# Substitutions in an antibody Fv against a Spo0A homolog

The target was the stage 0 sporulation protein A homolog of Enterocloster bolteae, or possibly one domain of it. The site was a largely hydrophobic helical face, bordered by strands, polar loops and charged residues.

Target sequence: METRILIVSKDSYLRNQLYQILYTASYDCYLASTRLAASVICKMFTPDVIMIDIILPFRDIAELLKMVPADCSCNVIAIKPNLFPQPLIDYDIKYNLSQPLDYSSTMNLFSTLPNQP

Starting Fv: VH: EVQLVESGPALVKPTQTLTLTCSFSGFSLSAGIFAASWIRQPPGKALEWLALILTVGEQVYITYSSSLKTRLTISKDTSKSQVVLTMTNMDPVDTATYYCARVHEHGDYFGREFGLWGRGTLVTVSS VL: QPVLTQPPSASGTPGQRVTISCSGSSSDIRILEASWYQQVPGTAPKLLIYGNSNRASGVPDRFSGSKSATSASLAISGLQSEDEADYYCAAKPASSPHDLVFGGGTKLTVL

Structure prediction before any mutation:
């Protein structure tokens, strides 16, 4: 079973860029542009990794994080703009990826993620 | 008012491919999201989930029962308001009533619960 | 493959409370979300409980659902003769969250 990646962003260019990188690496990708769509995909497909565009509203990120079951080994990655002056939101998101994105830096981050069961 | 109607052959020979169609009408999509599933029930036995299809706008996502996934294909024909299930290499143990179902939604809630079911169609696999 | 176990039968008299259990085949099988269905013989299943404890539209208050980490329970209070039916639980097991598993069903008899 391929590793399942959910990409949550309103930016279609960002979603397509990540899709191409991850598809080339043989990941199964799910795309969402709204909190509701992301929530439905989480409920129905149970992603192994959730990549969240940090510019989403605070409330939407908080609601998505509540959907990660305590007993699941789902990893969350924050996608940050290149010039993001406020790095912290009040979340426990351990991994992040800064724009601009490229294949090697994205794959390097994924190699550091814990094994998925 | 949402209605679901299953259609397909009542009798299939062993090794043949089964194609079932679920026609749906009278529905209102919330936020461009549609999800439907197929479930079967052998006579006198328990329900068995087969497949789920989710559409979010133009994106289509599919998952299958792990034990049957090599034999199943689910698709949606939006122009005909239909969801289609194909199951290959039918065997007498696949004799069952086949149901299509809509995923339950309530406000913002969408889960793997089935709030609306068709009446079912009995498929008998016999030589 | 995870299996959900229900008692094969249950019974009660009108007015009583009956509880139907649903548990994983071992104590290590955790259930993420649970739902309950009623099936009158010869008809399609009807959703009773979704999201562990929420009643579906039109379901009487005497039906209630609850869940622990490894089991789910359907309670029917004020038992009535029309409650005689088959009852199925369904759940997403944590070990196989892509699957949906139904329990074996419980035949409820109203004495």
């Amino acid at each position: 079973m391929e590793t399942r990646i959910l990409i949550v962003s309103k930016d279609s260019y960002l979603r397509n860029q990540l899709y191409q990188i991850l598809y080339t690496a043989s990941y199964d990708c799910y795309l969402a542009s709204t909190r509701l769509a992301a929530s439905v995909i989480c409920k129905m497909f149970t992603p192994d990794v959730i990549m969240i565009d940090i510019i989403l509203p605070f409330r939407d990120i908080a609601e998505l994080l509540k959907m990660v079951p305590a007993d699941c080994s789902c990893n969350v990655i924050a996608i940050k703009p290149n010039l993001f002056p406020q790095p912290l939101i009040d979340y426990d998101i351990k991994y992040n990826l800064s724009q601009p994105l490229d294949y090697s830096s994205t794959m390097n981050l994924f190699s550091t993620l814990p094994n998925q069961p | 008012e949402v209605q679901l109607v299953e259609s397909g052959p009542a009798l299939v020979k062993p090794t043949q491919t089964l194609t079932l169609t679920c026609s749906f009408s009278g529905f209102s999509l919330s936020a461009g999201i549609f999800a439907a599933s197929w479930i079967r029930q052998p006579p006198g036995k328990a329900l068995e989930w087969l497949a789920l299809i989710l559409t979010v706008g133009e994106q289509v996502y599919i998952t299958y029962s792990s034990s049957l996934k090599t034999r199943l294909t689910i698709s949606k024909d939006t122009s005909k308001s239909q969801v289609v299930l194909t199951m290959t290499n039918m065997d007498p143990v696949d004799t069952a009533t086949y149901y299509c179902a809509r995923v339950h939604e309530h406000g913002d809630y969408f889960g793997r619960e089935f709030g609306l079911w068709g009446r079912g169609t009995l498929v008998t696999v016999s030589s | 493959q995870p299996v959900l176990t229900q008692p094969p039968s249950a019974s009660g008299t009108p007015g009583q409370r009956v509880t139907i259990s649903c548990s994983g085949s071992s104590s290590d099988i955790r259930i993420l979300e649970a739902s309950w269905y009623q099936q009158v013989p010869g008809t399609a299943p009807k959703l009773l409980i979704y999201g562990n404890s929420n009643r579906a539209s039109g379901v009487p208050d005497r039906f209630s659902g609850s869940k622990s980490a490894t089991s789910a329970s359907l309670a029917i209070s004020g038992l009535q003769s029309e409650d005689e039916a088959d009852y199925y639980c369904a759940a997403k097991p944590a070990s196989s969250p892509h699957d949906l598993v139904f329990g074996g069903g419980t035949k409820l008899t109203v004495l």

Numbering is sequential along each chain; binder residues carry VH or VL, and unprefixed residues are the target's. VH covered V40, M44 and F45, while VL met K43, T46, D71 and the target's N-terminus. All structures and binding outcomes here were predicted from models, not measured.

## 1. VH Y61T + VH Y109M

The binder with VH Y61T + VH Y109M was predicted to be weaker than its parent, the starting Fv, which was kept. VH Y61, in CDR-H2, had rested against Y30 and F45 and hydrogen-bonded to the L31 backbone, whereas VH Y109, in CDR-H3, only grazed K43. The variant could not be placed reliably, so neither substitution could be singled out.

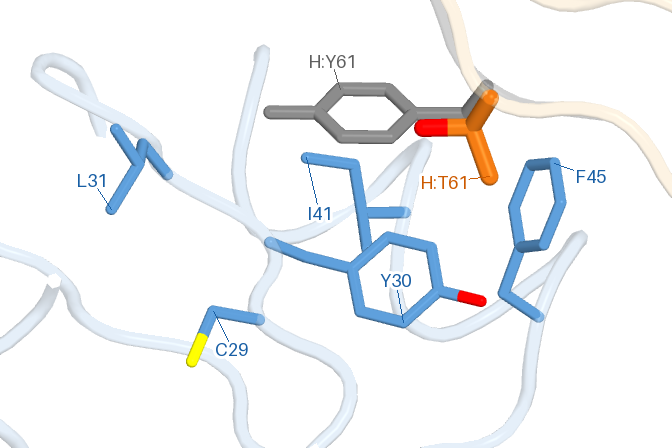
VH Y61T overlaid on the parent's pose near Y30, L31 and F45, with the old side chain gray, the new one orange and target residues blue. Only one of the repeated predictions is pictured each time, with dashes for its possible hydrogen bonds; only those that persist from model to model count as bonds in the text.

## 2. VH R112N + VL H98R

In silico, affinity improved with VH R112N + VL H98R, and this design became the parent. In CDR-H3, VH N112 hydrogen-bonded to the backbone of K43, where arginine had used that of M44; VL K92 now reached the M44 backbone. In CDR-L3, VL R98 still lay against M1 and R4, trading a hydrogen bond to R4 for one to the E2 backbone and a salt bridge with D48. Those gains may have outweighed repulsion from R4, though neither substitution was tested alone.

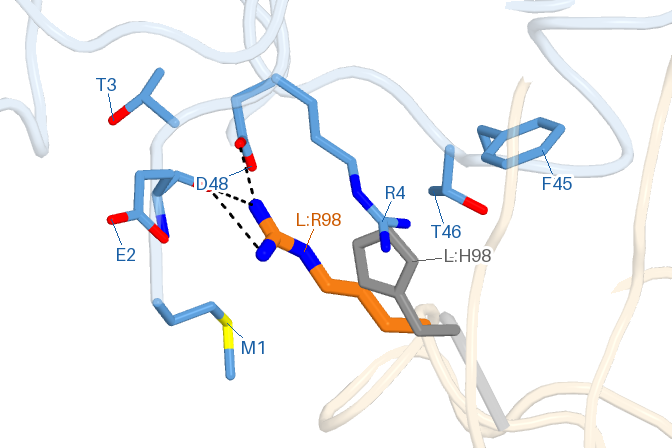
VL H98R beside M1, E2, R4 and D48.

## 3. VH Y109L

With VH Y109L, predicted binding ended up far worse, and the parent stayed. The tyrosine had only brushed K43, yet leucine left the complex without a dependable model. So light a contact did not explain the loss; perhaps the ring supported the shape of CDR-H3.

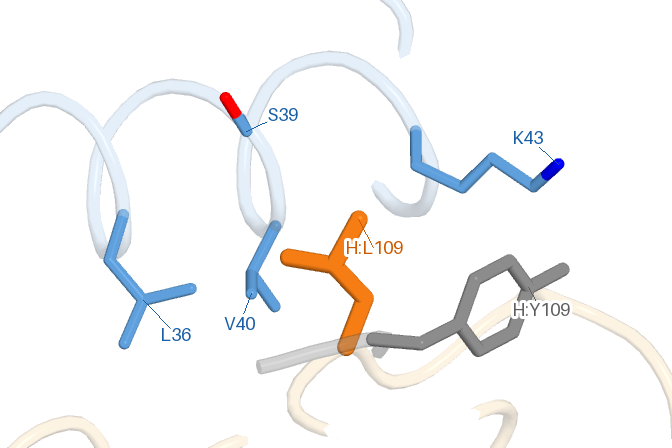
VH Y109L near L36, V40 and K43.

## 4. VH A35L

VH A35L was modelled as probably looser than the parent and was dropped. In CDR-H1, alanine had touched M44, and leucine reached V40 as well. However, VH L54 lost M44, and the hydrogen bonds from VH N112 to K43 and VL K92 to T46 disappeared, suggesting that the extra bulk disturbed a close fit.

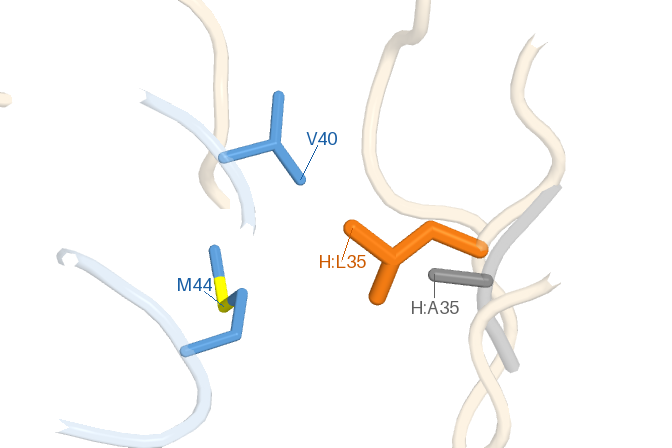
VH A35L beside V40 and M44.

## 5. VH F110M

Predicted affinity for VH F110M was improved, making it the new parent. Phenylalanine in this CDR-H3 position had covered L36 and V40; methionine covered V40 and M44. Its flexible, unbranched chain plausibly fitted the middle of the hydrophobic patch better.

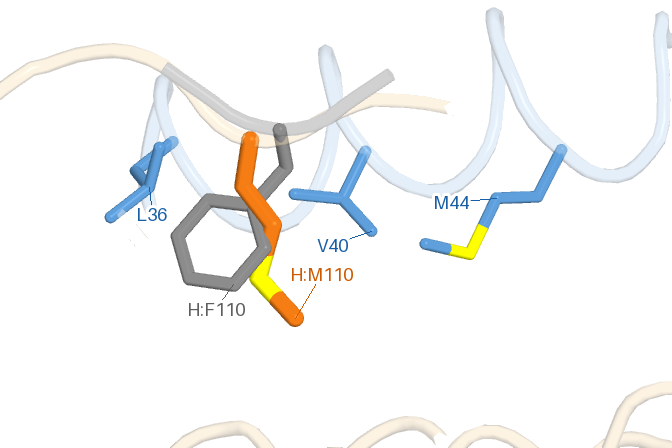
VH F110M among L36, V40 and M44.

## 6. VH M110L

The binder with VH M110L was computed to be weaker than the parent, so methionine stayed. Leucine held V40 but missed M44, as phenylalanine had. This suggested that reaching M44 mattered beyond simply being hydrophobic.

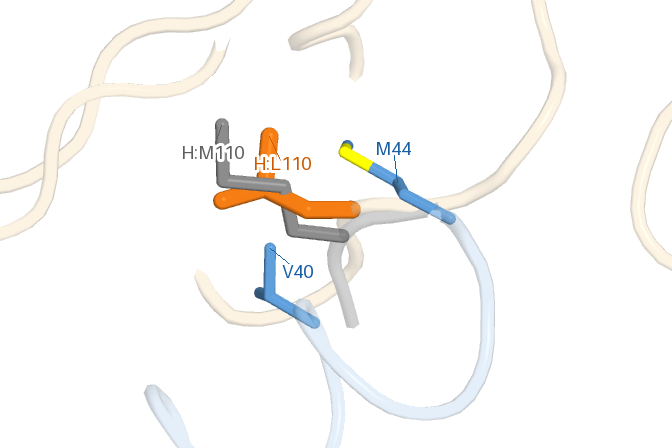
VH M110L beside V40 and M44.

## 7. VH E105G + VH N112I

In silico, VH E105G + VH N112I was on par with the parent and was not adopted. VH G105 gave up a marginal contact with L36. VH I112 still lay against M44 but could not hydrogen-bond to the K43 backbone, and the salt bridge from VH D108 to R35 also went. These CDR-H3 polar contacts appeared dispensable, or were somehow offset.

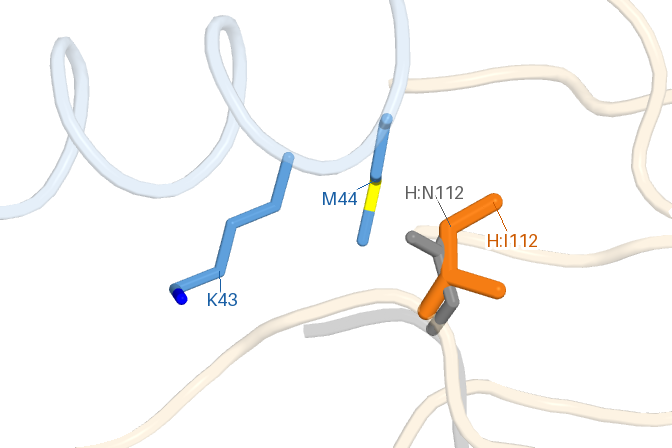
VH N112I beside K43 and M44.

## 8. VH Y61T

As for VH Y61T alone, predicted binding was far worse, and tyrosine was retained. Threonine still touched Y30 and F45, but its hydroxyl presumably sat too far back to reach the L31 backbone. The Fv shifted, bringing VH V56 onto L36, A37 and V40 while separating VH A35 from M44 and VH L52 from F45.

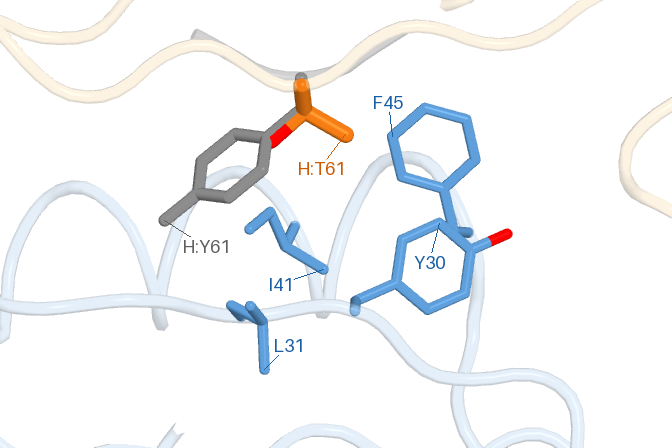
VH Y61T near Y30, L31 and F45, with the parent overlaid on the new pose.

## 9. VL R30Y + VL E33Y

VL R30Y + VL E33Y was modelled as much looser than the parent and was discarded. CDR-L1 lost its salt bridges, from VL R30 to D71 and from VL E33 to K43. VL Y33 leaned on K43, while VL Y30 found no stable partner. Aromatic packing apparently could not replace charge pairing, although hydrogen bonds elsewhere were lost too.

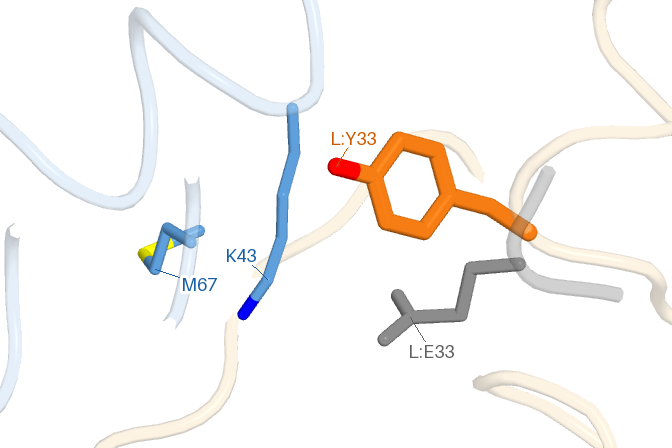
VL E33Y near K43 and M67.

## 10. VH Y61F

Predicted affinity for VH Y61F was severely compromised, and the parent stood. The ring kept Y30 and F45 and added I41, but removing the hydroxyl removed its bond to the L31 backbone. VH Q59 took up that backbone, while VH L52 and VH L54 both left F45. Together with the threonine result, this implied a need for both ring and hydroxyl.

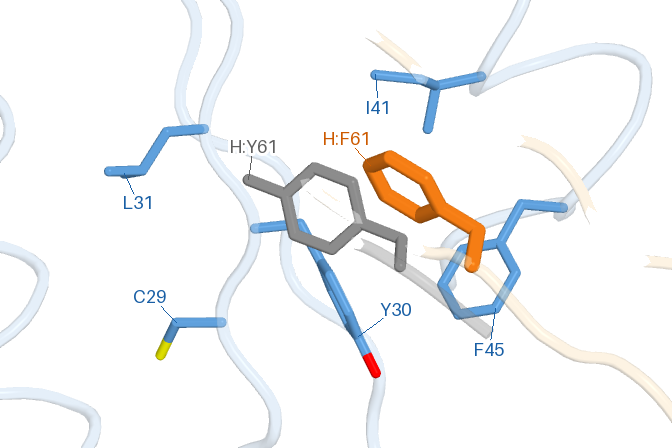
VH Y61F among Y30, L31, I41 and F45.

## 11. VH Y109E + VL K92D

The binder with VH Y109E + VL K92D was predicted to be far weaker and was set aside. In the parent, VH Y109 lay against K43, and VL K92, in CDR-L3, hydrogen-bonded to T46 and the K43 and M44 backbones. No trustworthy pose emerged. Aspartate would be expected to suit carbonyls at a helix end poorly, but losing the tyrosine had already been costly alone.

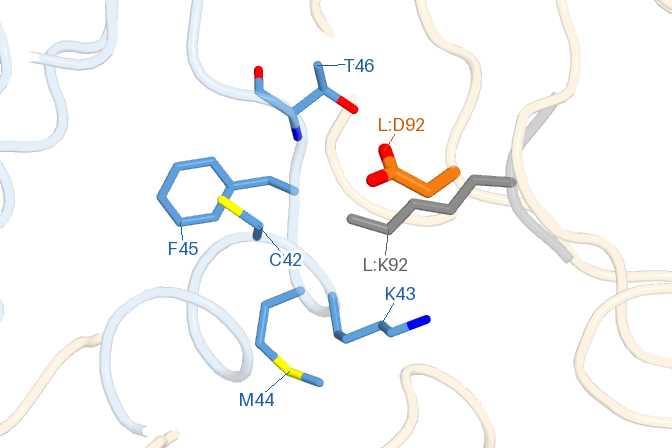
VL K92D near K43, M44 and T46.

## 12. VH L54Y + VH Y61F

In silico, affinity declined sharply with VH L54Y + VH Y61F, leaving the parent in place. VH L54, in CDR-H2, had nestled among V40, M44 and F45, where tyrosine might have been too large. That remained conjecture, since the variant's placement was uncertain and VH Y61F alone caused a large loss.

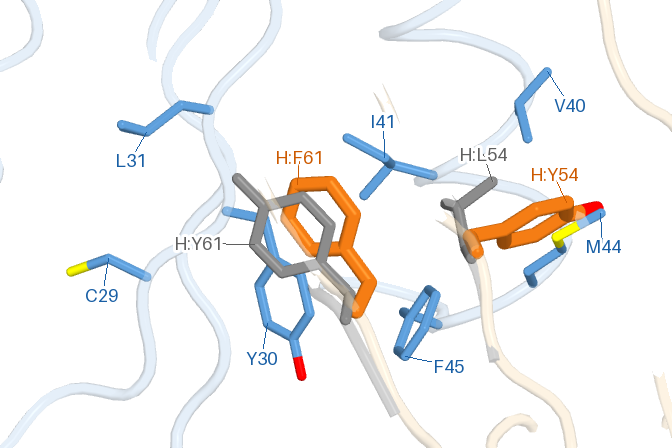
VH L54Y + VH Y61F overlaid on the parent's pose near Y30, L31, V40, M44 and F45.

## 13. VH N112R + VL R98H

With VH N112R + VL R98H, computed binding ended up far worse, so this reversal of design 2 was rejected. VL H98 regained its hydrogen bond to R4 but surrendered E2 and D48. VH R112 returned to the M44 backbone, which VL K92 lost. The earlier pair thus still seemed valuable alongside VH M110.

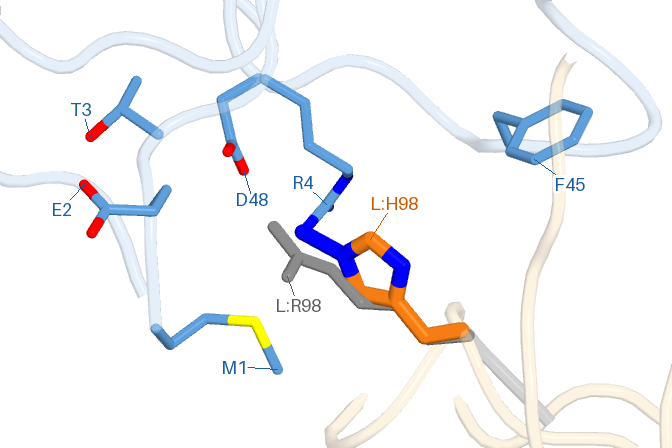
VL R98H beside E2, R4 and D48.

## 14. VH Y61F + VH D108E

VH Y61F + VH D108E was modelled as much looser than the parent and was not kept. VH E108 preserved the salt bridge with R35. VH F61 repeated the pattern of design 10, lacking the L31 bond while VH L52 and VH L54 left F45, which probably accounted for the decline.

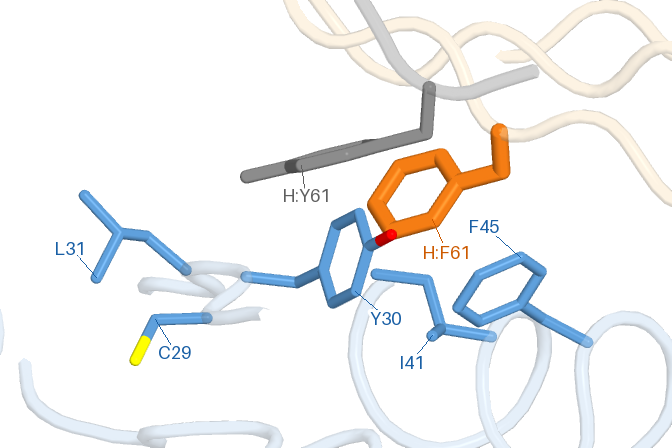
VH Y61F beside Y30, L31, I41 and F45.

## 15. VH G57E + VH Q59N

Predicted affinity for VH G57E + VH Q59N was improved, and it became the parent. Neither CDR-H2 position had consistently touched the target. VH E57 now lay against A32, S33 and A37 and hydrogen-bonded to the backbones and side chains of S33 and T34, whose amides and hydroxyls suit a carboxylate. VH V56 also settled onto A37 and I41. VH N59 merely skimmed L31, but the substitutions' contributions were not separated.

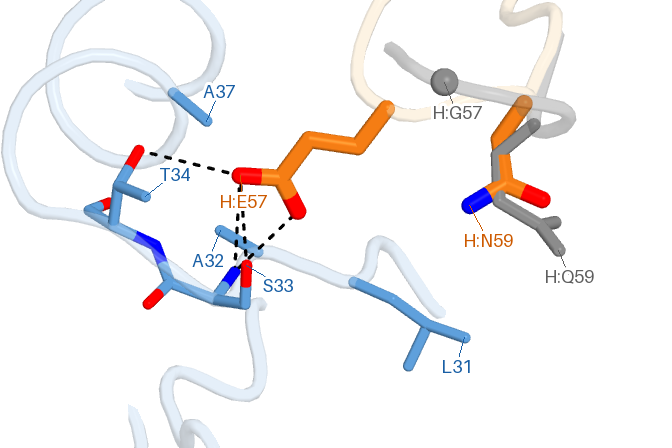
VH G57E + VH Q59N near L31, A32, S33, T34 and A37.

## 16. VL A56P

The binder with VL A56P was predicted to be comparable to the parent, which was retained. Neither residue at this CDR-L2 position engaged the target. The hydrogen bond from VL K92 to T46 vanished without evident cost.

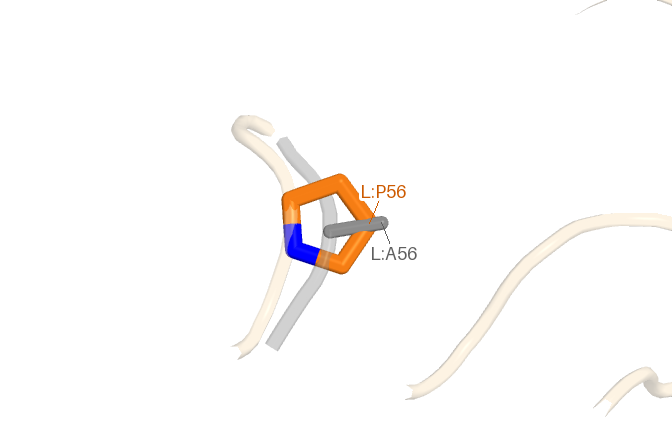
VL A56P, with no target residue close enough to draw.

## 17. VH E57G + VL R98H

In silico, VH E57G + VL R98H fell far below the parent in affinity and was dropped. Glycine erased the network around S33 and T34, and VH V56 left A37 and I41. Histidine retained only packing against R4. Both edges of the interface lost polar contacts, so either or both could have been responsible.

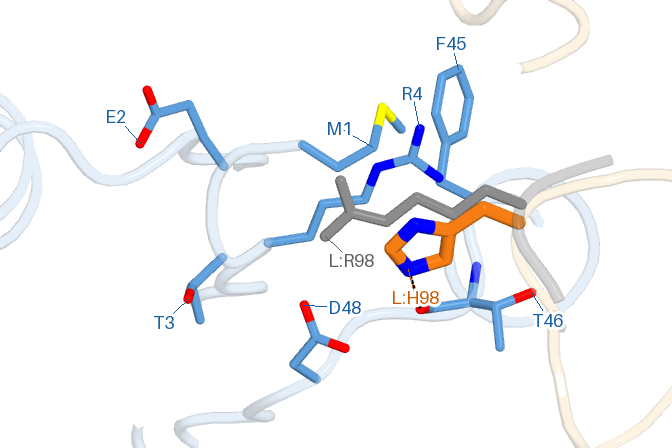
VL R98H near M1, E2, R4 and D48.

## The resulting Fv and the target's preferences

Design 15 was the overall best, carrying VH G57E + VH Q59N + VH F110M + VH R112N + VL H98R. It was predicted to bind far better than the start, with a confidently modelled interface.

Final Fv: VH: EVQLVESGPALVKPTQTLTLTCSFSGFSLSAGIFAASWIRQPPGKALEWLALILTVEENVYITYSSSLKTRLTISKDTSKSQVVLTMTNMDPVDTATYYCARVHEHGDYMGNEFGLWGRGTLVTVSS VL: QPVLTQPPSASGTPGQRVTISCSGSSSDIRILEASWYQQVPGTAPKLLIYGNSNRASGVPDRFSGSKSATSASLAISGLQSEDEADYYCAAKPASSPRDLVFGGGTKLTVL

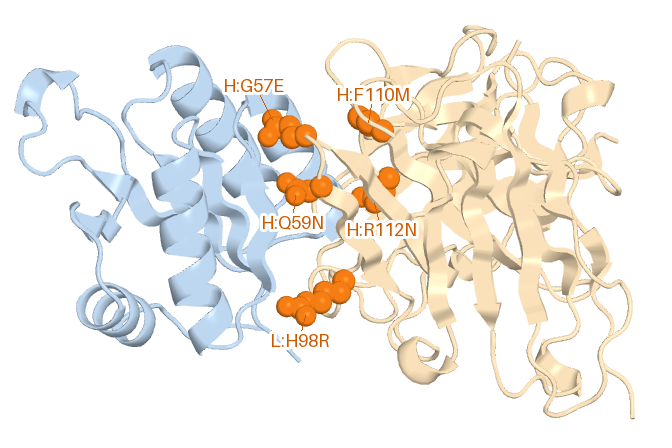
The whole final complex, with the target pale blue, the binder pale orange and side chains that differ from the start as orange spheres.

The predictions favored closely fitted hydrophobic side chains over V40, M44 and F45: small VH A35, flexible VH M110, and the retained VH L52 and VH L54. They favored tyrosine at VH 61, apparently to combine ring packing with a bond to the L31 backbone, and at VH 109, for less obvious reasons.

Around that core, they favored polar complements: VH E57 at S33 and T34, VL R98 at E2 and D48, VL E33 opposite K43, and VL K92 at the helix end. Each was tested only in paired substitutions, so the gains argued for keeping VH N59 and VH N112 too. They disfavored leucine at VH 35, 109 or 110, removing the ring or hydroxyl of VH Y61, and exchanging the CDR-L1 charges for tyrosines.